The target is a gamma-butyrobetaine hydroxylase-like N-terminal domain-containing protein from Planctomycetia: MDAPKSIEASRDDRELRITWNDGHQSAYGFKYLREQCQCAQCVDEITGELLLDPDSVPTDIQINDAKLVGNYALKIIWSNGHDTGLYTWIRLRELCHSSTGQQPPTGTDD

The starting binder is a nanobody, numbered sequentially along its chain: QVQLQESGGGLVQPGGSLRLSCAASGTIDNYIALGWYRQAPGKERELVASIFNGIGTNYAESVEGRFTISRDNVKNTLYLQMNSLKPEDTAMYYCRDDLRGSWGQGTQVTVSS

In silico complex, binder last:
């Protein structure tokens, strides 16, 4: 999966926006994106159990920084100090496809 | 903390060229999503061009083919090359870190005869 064409964070809307090379556009709420972290602190490596308590994620969480990891992923440093989250471009595209633009009862949409 | 400083604005005749610079603190490789924005008097600030990881670029329709965004990692600088300038390009131009949301102070570009 190639890196996207552009990426932008909106602090006011609390969402990350991606324009992909095929022209598709994605938007991810910050709280939703933080809740989808698959690092070893958030998901048990052996059992797959969710270790992250969703209620521990502030609704006003922000992206403080982000870094590329090779050509395949974005590492996000969150305002609450969590910095081990790595999001591959494949994962980010899958997260967009798993949402139809409708907000889940307790989560965020696409 | 991001520190962004624009320069290179000025007065230029229609059809002319300018190159804007945005100096970034630290290494510019730490700035993976950067953009140039502009605000004309009485208008909202608008995206002019953005660059992702040195290769992904996006341009407003009104400037495509005339403006080129680029970056120089040795000089820690983001550039906007503006060719074939028109009076409607007159605005305050800002660079922005599109992930951290940080802005420079702006540099004025005025295109008039």

All structures and outcomes here are computed, and none has been measured at the bench.

What happens when S50L is paired with R96V? The binder's Ser50, in CDR2, only grazes target Ser6, while its Arg96, in CDR3, forms a salt bridge with target Glu8 and a hydrogen bond to the Ala9 backbone. Computed binding goes down, and the mutant has no reliable placement on the target. Valine cannot make arginine's polar contacts, though either mutation could be responsible.

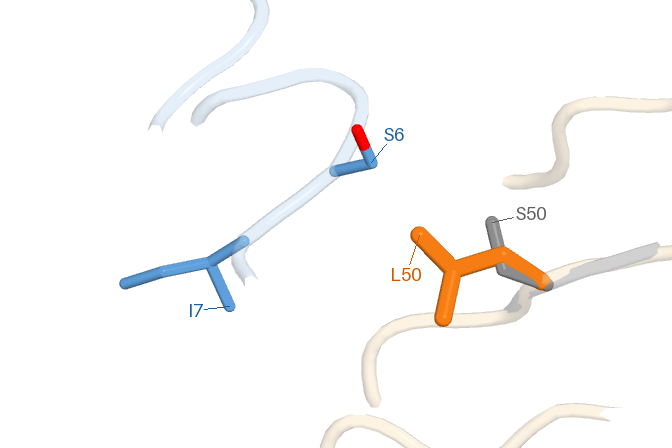
S50L near Ser6 and Ile7, overlaid on the earlier pose, with the old side chain gray, the new one orange and target residues blue. The close-ups each come from a single predicted structure, whose polar contacts are dashed; the description keeps to bonds found in a majority of the models.

What does R96S do alone? It puts a short polar side chain in place of the arginine that reaches target Glu8 and Ala9. The mutation is predicted to weaken binding, and the pose becomes uncertain. Serine probably lacks both the reach and the charge this site calls for.

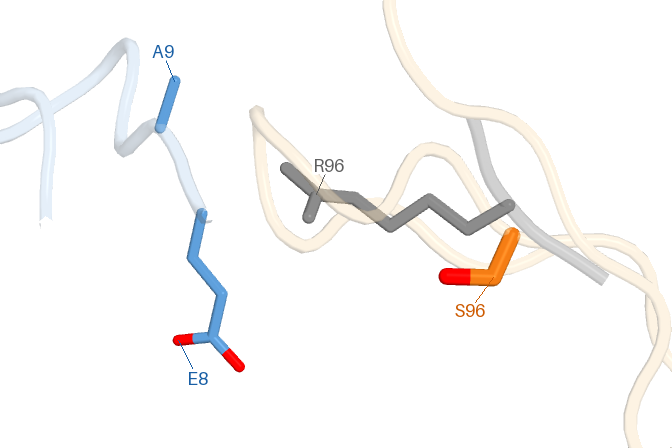
R96S with target Glu8 and Ala9.

How about R100G, further along CDR3? The binder's Arg100 makes a salt bridge with target Asp65. Computed binding drops, with no dependable pose. Glycine gives up the charge pair and may also loosen the loop.

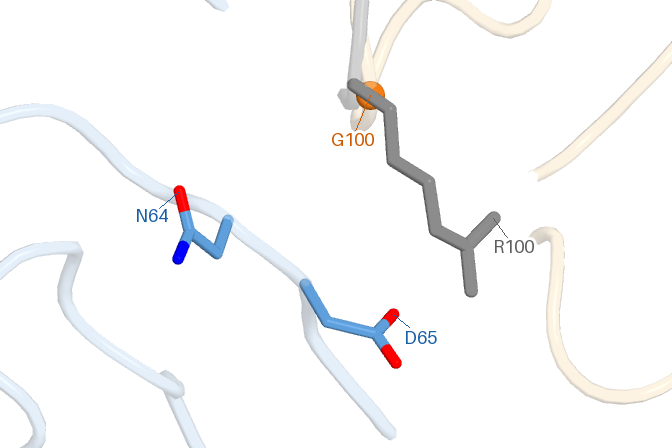
R100G overlaid on the earlier pose, with target Asn64 and Asp65.

How does I32W fare in CDR1? The binder's Ile32 rests against a target strand at Ala66, Lys67 and Leu68. Predicted binding weakens, and the nanobody finds no clear position. Tryptophan's double ring may be too bulky to lie against this strand.

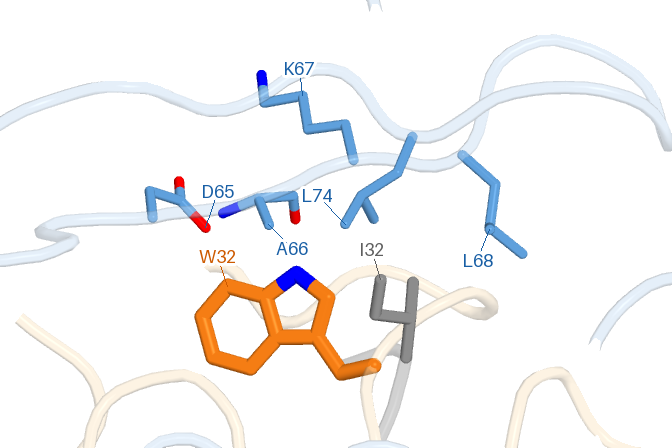
I32W overlaid on the earlier pose, with target Ala66, Lys67 and Leu68.

What about I32R together with D98N? Ile32 covers that same strand, and the binder's Asp98, in CDR3, lies against target Glu8 while hydrogen bonding to Ala9, backbone to backbone. The pair is predicted to weaken binding and leaves the docking unresolved. Arginine may be unwelcome beside the target's positive Lys67, but its effect cannot be separated from the asparagine's.

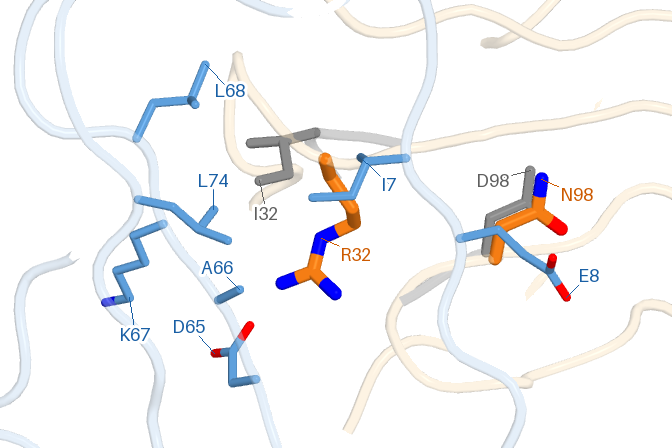
I32R and D98N overlaid on the earlier pose, with target Glu8, Lys67 and Leu68.

What do G56S and T57I do in CDR2? The binder's Gly56 and Thr57 each just brush target Lys5. Computed binding stays about level, so the starting sequence remains the working design. Ser56 leans on Lys5 and hydrogen bonds to its backbone, Ile57 makes no lasting contact, and binder Phe52 picks up target Ser6. These contacts do not explain why nothing is gained.

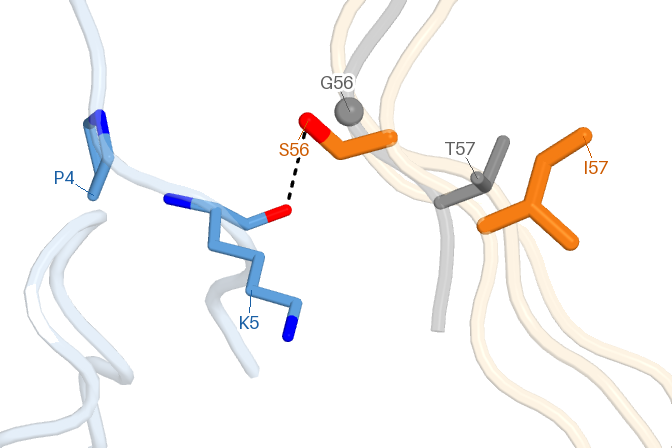
G56S and T57I with target Pro4 and Lys5.

And if G56A comes with N30D? The binder's Asn30, in CDR1, is at the fringe of target Asp65, as Gly56 is of Lys5. Computed binding goes up, and both mutations enter the working design. Asp30 forms a salt bridge with target Lys67, and Ala56 sets its methyl group against Lys5. Either the charge pairing or the added packing could account for the gain.

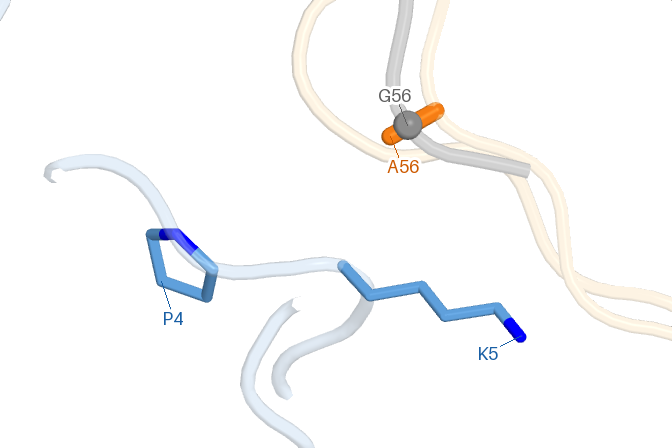
G56A with target Pro4 and Lys5.

What comes of swapping one isomer for another with L99I? The binder's Leu99, in CDR3, touches target Ile7. The swap is predicted to strengthen binding greatly, and it joins the working design. Ile99 sits against target Asp65 and Ala66 instead. Isoleucine branches closer to the backbone than leucine, a shape that probably fits this strand better and favors an extended backbone.

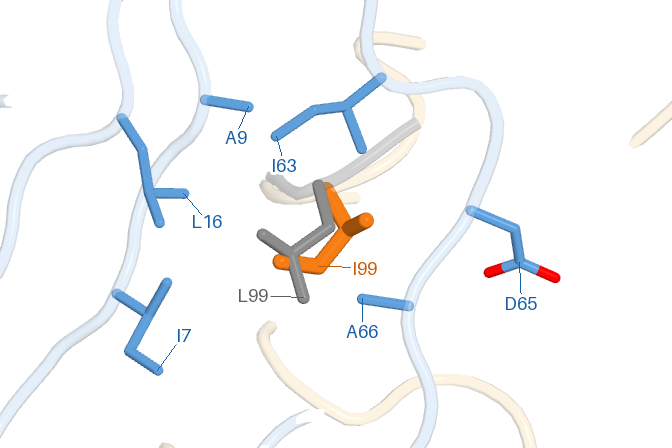
L99I with target Ile7, Asp65 and Ala66.

What if R96S is now combined with N53R? The binder's Asn53, in CDR2, touches target Leu68, and Arg96 still holds Glu8 and Ala9. Computed binding goes down. Arg53 keeps Leu68 and reaches target Ala3, but Ser96 has no stable partner. Since R96S was harmful alone, it is the likelier cause.

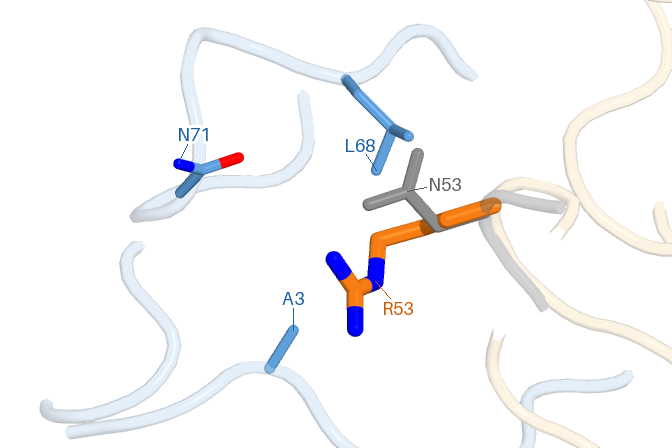
N53R with target Ala3 and Leu68.

How does the working design respond to I32K? Its Ile32 contacts target Ala66 and Leu68. Predicted binding falls sharply, and no convincing pose emerges. Lysine likely fails to cover these nonpolar residues well, and it brings positive charge close to target Lys67.

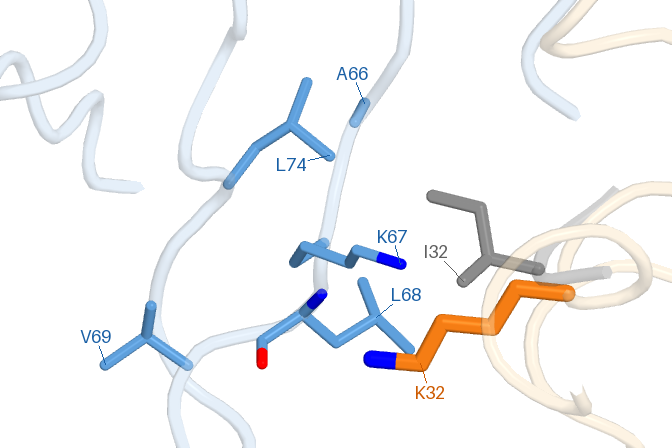
I32K overlaid on the earlier pose, with target Ala66, Lys67 and Leu68.

What do the aromatic replacements F52W and R96Y bring? The binder's Phe52, in CDR2, nestles among target Pro4, Ile7, Leu68 and Trp89, while Arg96 pairs with Glu8. Computed binding goes far down, and the complex is poorly defined. Tryptophan may crowd the hydrophobic patch, although losing the salt bridge could explain much of the drop.

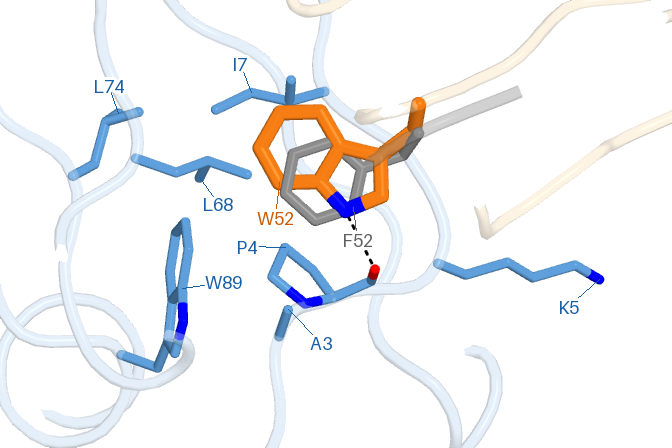
F52W with target Pro4, Ile7, Leu68 and Trp89.

And F52Y with D98S? Phe52 occupies that patch, and Asp98 runs alongside target Glu8 and Ala9. Together the mutations are predicted to weaken binding substantially. Tyr52 loses target Trp89 and gains Ala3, while Ser98 keeps the old contacts and adds a hydrogen bond to the target's Ile7 backbone. Binder Ile99 gains Ile7, but Ala56 leaves Lys5 and Arg96 loses its bond to Ala9. Tyrosine's hydroxyl may suit the greasy patch poorly and disturb the fit, though neither mutation is isolated.

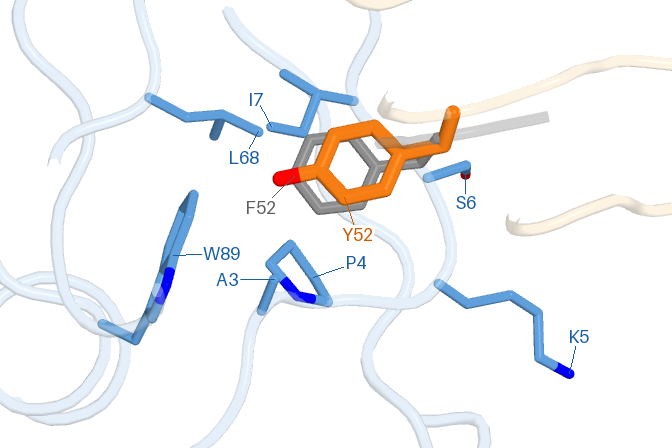
F52Y with target Ala3, Pro4, Ile7, Leu68 and Trp89.

What follows from N58H and D98G? The binder's Asn58, in CDR2, touches target Lys5, and Asp98 meets Glu8 and Ala9. Computed binding declines. His58 still touches Lys5, and binder Tyr37 gains a hydrogen bond to Glu8. Gly98 retains the backbone bond to Ala9 but no longer rests against Glu8, so lost packing or a floppier CDR3 may contribute.

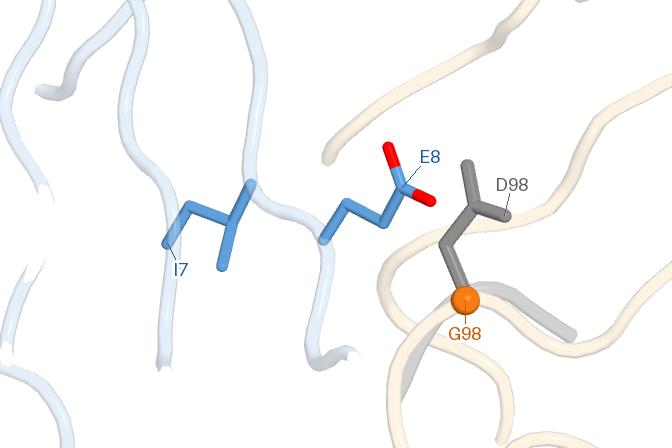
D98G with target Ile7 and Glu8.

How do F52L and I99Y fare together? Phe52 sits in the patch around target Ile7 and Leu68, and binder Ile99 lies against Asp65 and Ala66. Predicted binding drops steeply, leaving no trustworthy pose. Tyrosine may be too large for a spot that distinguishes even leucine from isoleucine, but this mutant alone cannot assign the blame.

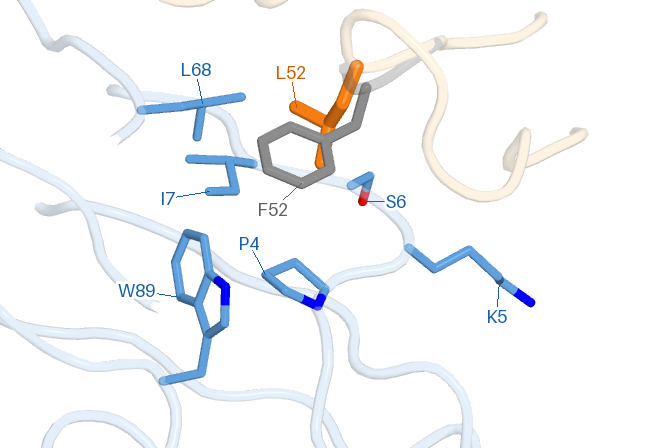
F52L overlaid on the earlier pose, with target Pro4, Ile7, Leu68 and Trp89.

What about N58G with R96I? The binder's Asn58 meets target Lys5, and Arg96 bonds to Glu8 and Ala9. Computed binding goes down by a wide margin. Neither new residue holds a contact, and the nanobody shifts: its Phe52 leaves Trp89, Ala56 leaves Lys5 and Asp98 leaves Glu8. The mutations probably remove support for the whole pose.

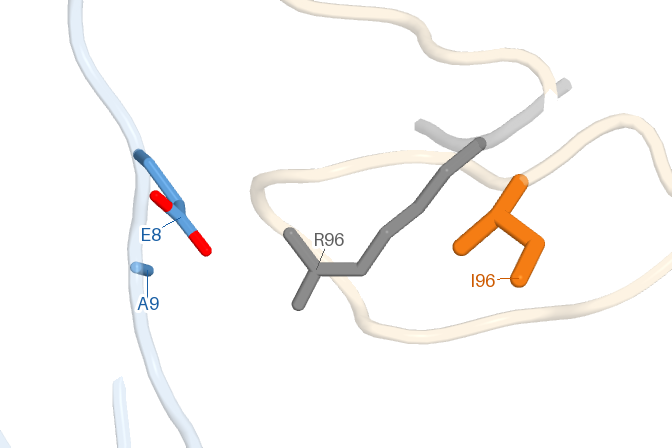
R96I with target Glu8 and Ala9.

What is the effect of A33Y and R96E? The binder's Ala33, in CDR1, is in light contact with target Ile7, and Arg96 supplies the countercharge to Glu8. This mutant is predicted to weaken binding severely, and its placement is unclear. Glu96 would be expected to repel Glu8, and Tyr33 may lack room.

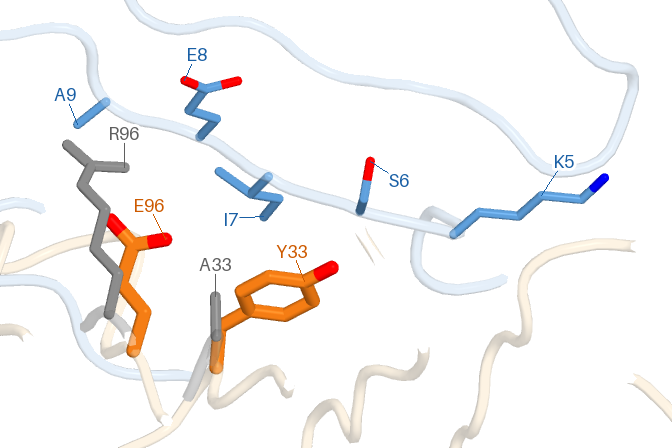
A33Y and R96E with target Ile7, Glu8 and Ala9.

What if R96Y is paired with F52G? Arg96 engages target Glu8 and Ala9, and Phe52 covers Pro4, Ile7, Leu68 and Trp89. Computed binding plunges, with no settled pose. Glycine would leave the hydrophobic patch bare and tyrosine cannot form the salt bridge, so both may contribute.

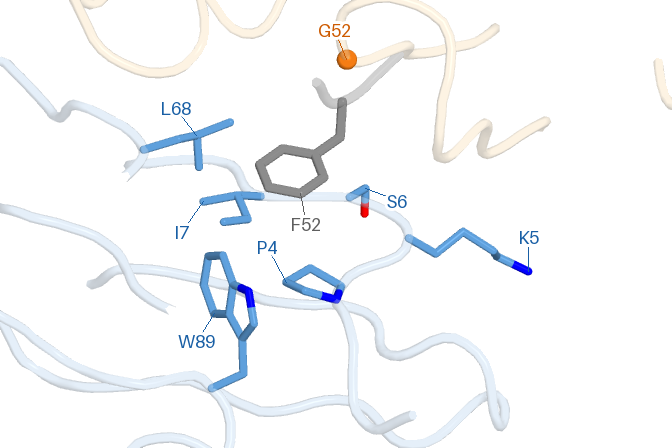
F52G overlaid on the earlier pose, with target Pro4, Ile7, Leu68 and Trp89.

How does F52L do alongside I99V? Again, Phe52 fills the hydrophobic patch and Ile99 touches target Asp65 and Ala66. Computed binding goes up, and the working design takes both mutations. Leu52 keeps Pro4, Ile7 and Leu68 but not Trp89, Val99 retains isoleucine's partners, and binder Ile55 replaces Asn53 against Leu68. Smaller nonpolar side chains may seat the loops better, though the credit cannot be divided. The result also points to tyrosine as the problem when F52L came with I99Y.

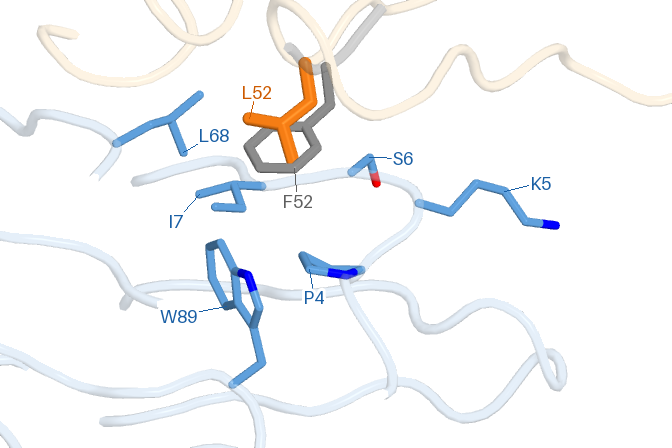
F52L with target Pro4, Ile7, Leu68 and Trp89.

What do two leucines do, in I32L and D98L? The binder's Ile32 touches target Ala66, Lys67 and Leu68, and Asp98 adjoins Glu8 and Ala9. Computed binding is essentially unchanged, and neither mutation is kept. Leu32 holds Ala66 and Leu68, while Leu98 preserves aspartate's contacts. Binder Ile55 gains target Pro4, and Arg96 loses its bond to Ala9. Position 98 apparently does not need a negative charge.

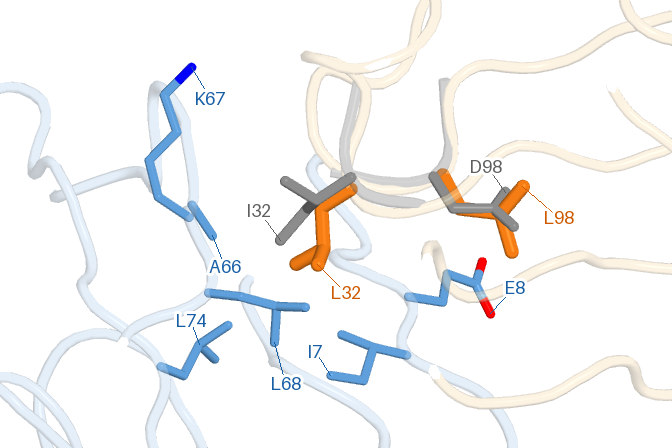
I32L and D98L with target Glu8, Ala66, Lys67 and Leu68.

The best design carries N30D, F52L, G56A and L99V relative to the start. Its predicted binding is much stronger, and its interface is modelled with confidence: QVQLQESGGGLVQPGGSLRLSCAASGTIDDYIALGWYRQAPGKERELVASILNGIATNYAESVEGRFTISRDNVKNTLYLQMNSLKPEDTAMYYCRDDVRGSWGQGTQVTVSS

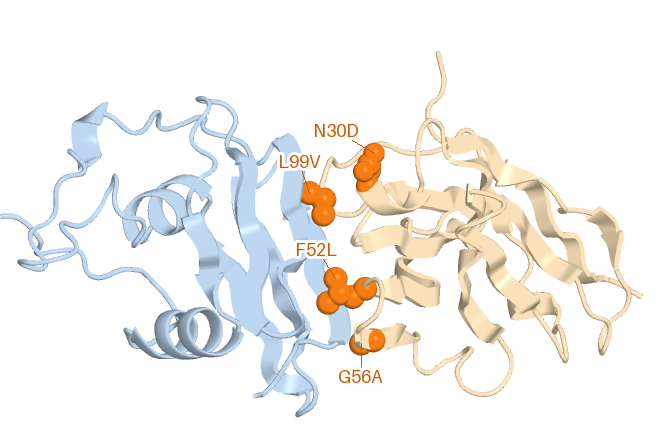
The final complex, with the target pale blue, the binder pale orange and side chains that differ from the start as orange spheres.

For this target, the predictions favor compact hydrophobic side chains held in place by charge pairs. Binder Arg96 should face target Glu8 and binder Arg100 should face Asp65, since every mutant replacing either has weaker computed binding. Position 99 favors isoleucine or valine against target Asp65 and Ala66. Position 52 suits leucine or phenylalanine over target Pro4, Ile7 and Leu68, and position 32 suits isoleucine or leucine against Ala66 and Leu68.

At binder position 98, the favored designs keep the backbone bond to target Ala9 and a side chain against Glu8, either aspartate or leucine. Binder Ala56 and Asn58 add contact with target Lys5. Asp30 arrives with a gain, but its bridge to target Lys67 is not among the final contacts.

The predictions argue against tryptophan or positive charge at binder position 32. With less certainty, because these come only in paired mutations, they also disfavor tyrosine at 33 or 99, glycine at 98, and tryptophan, tyrosine or glycine at 52.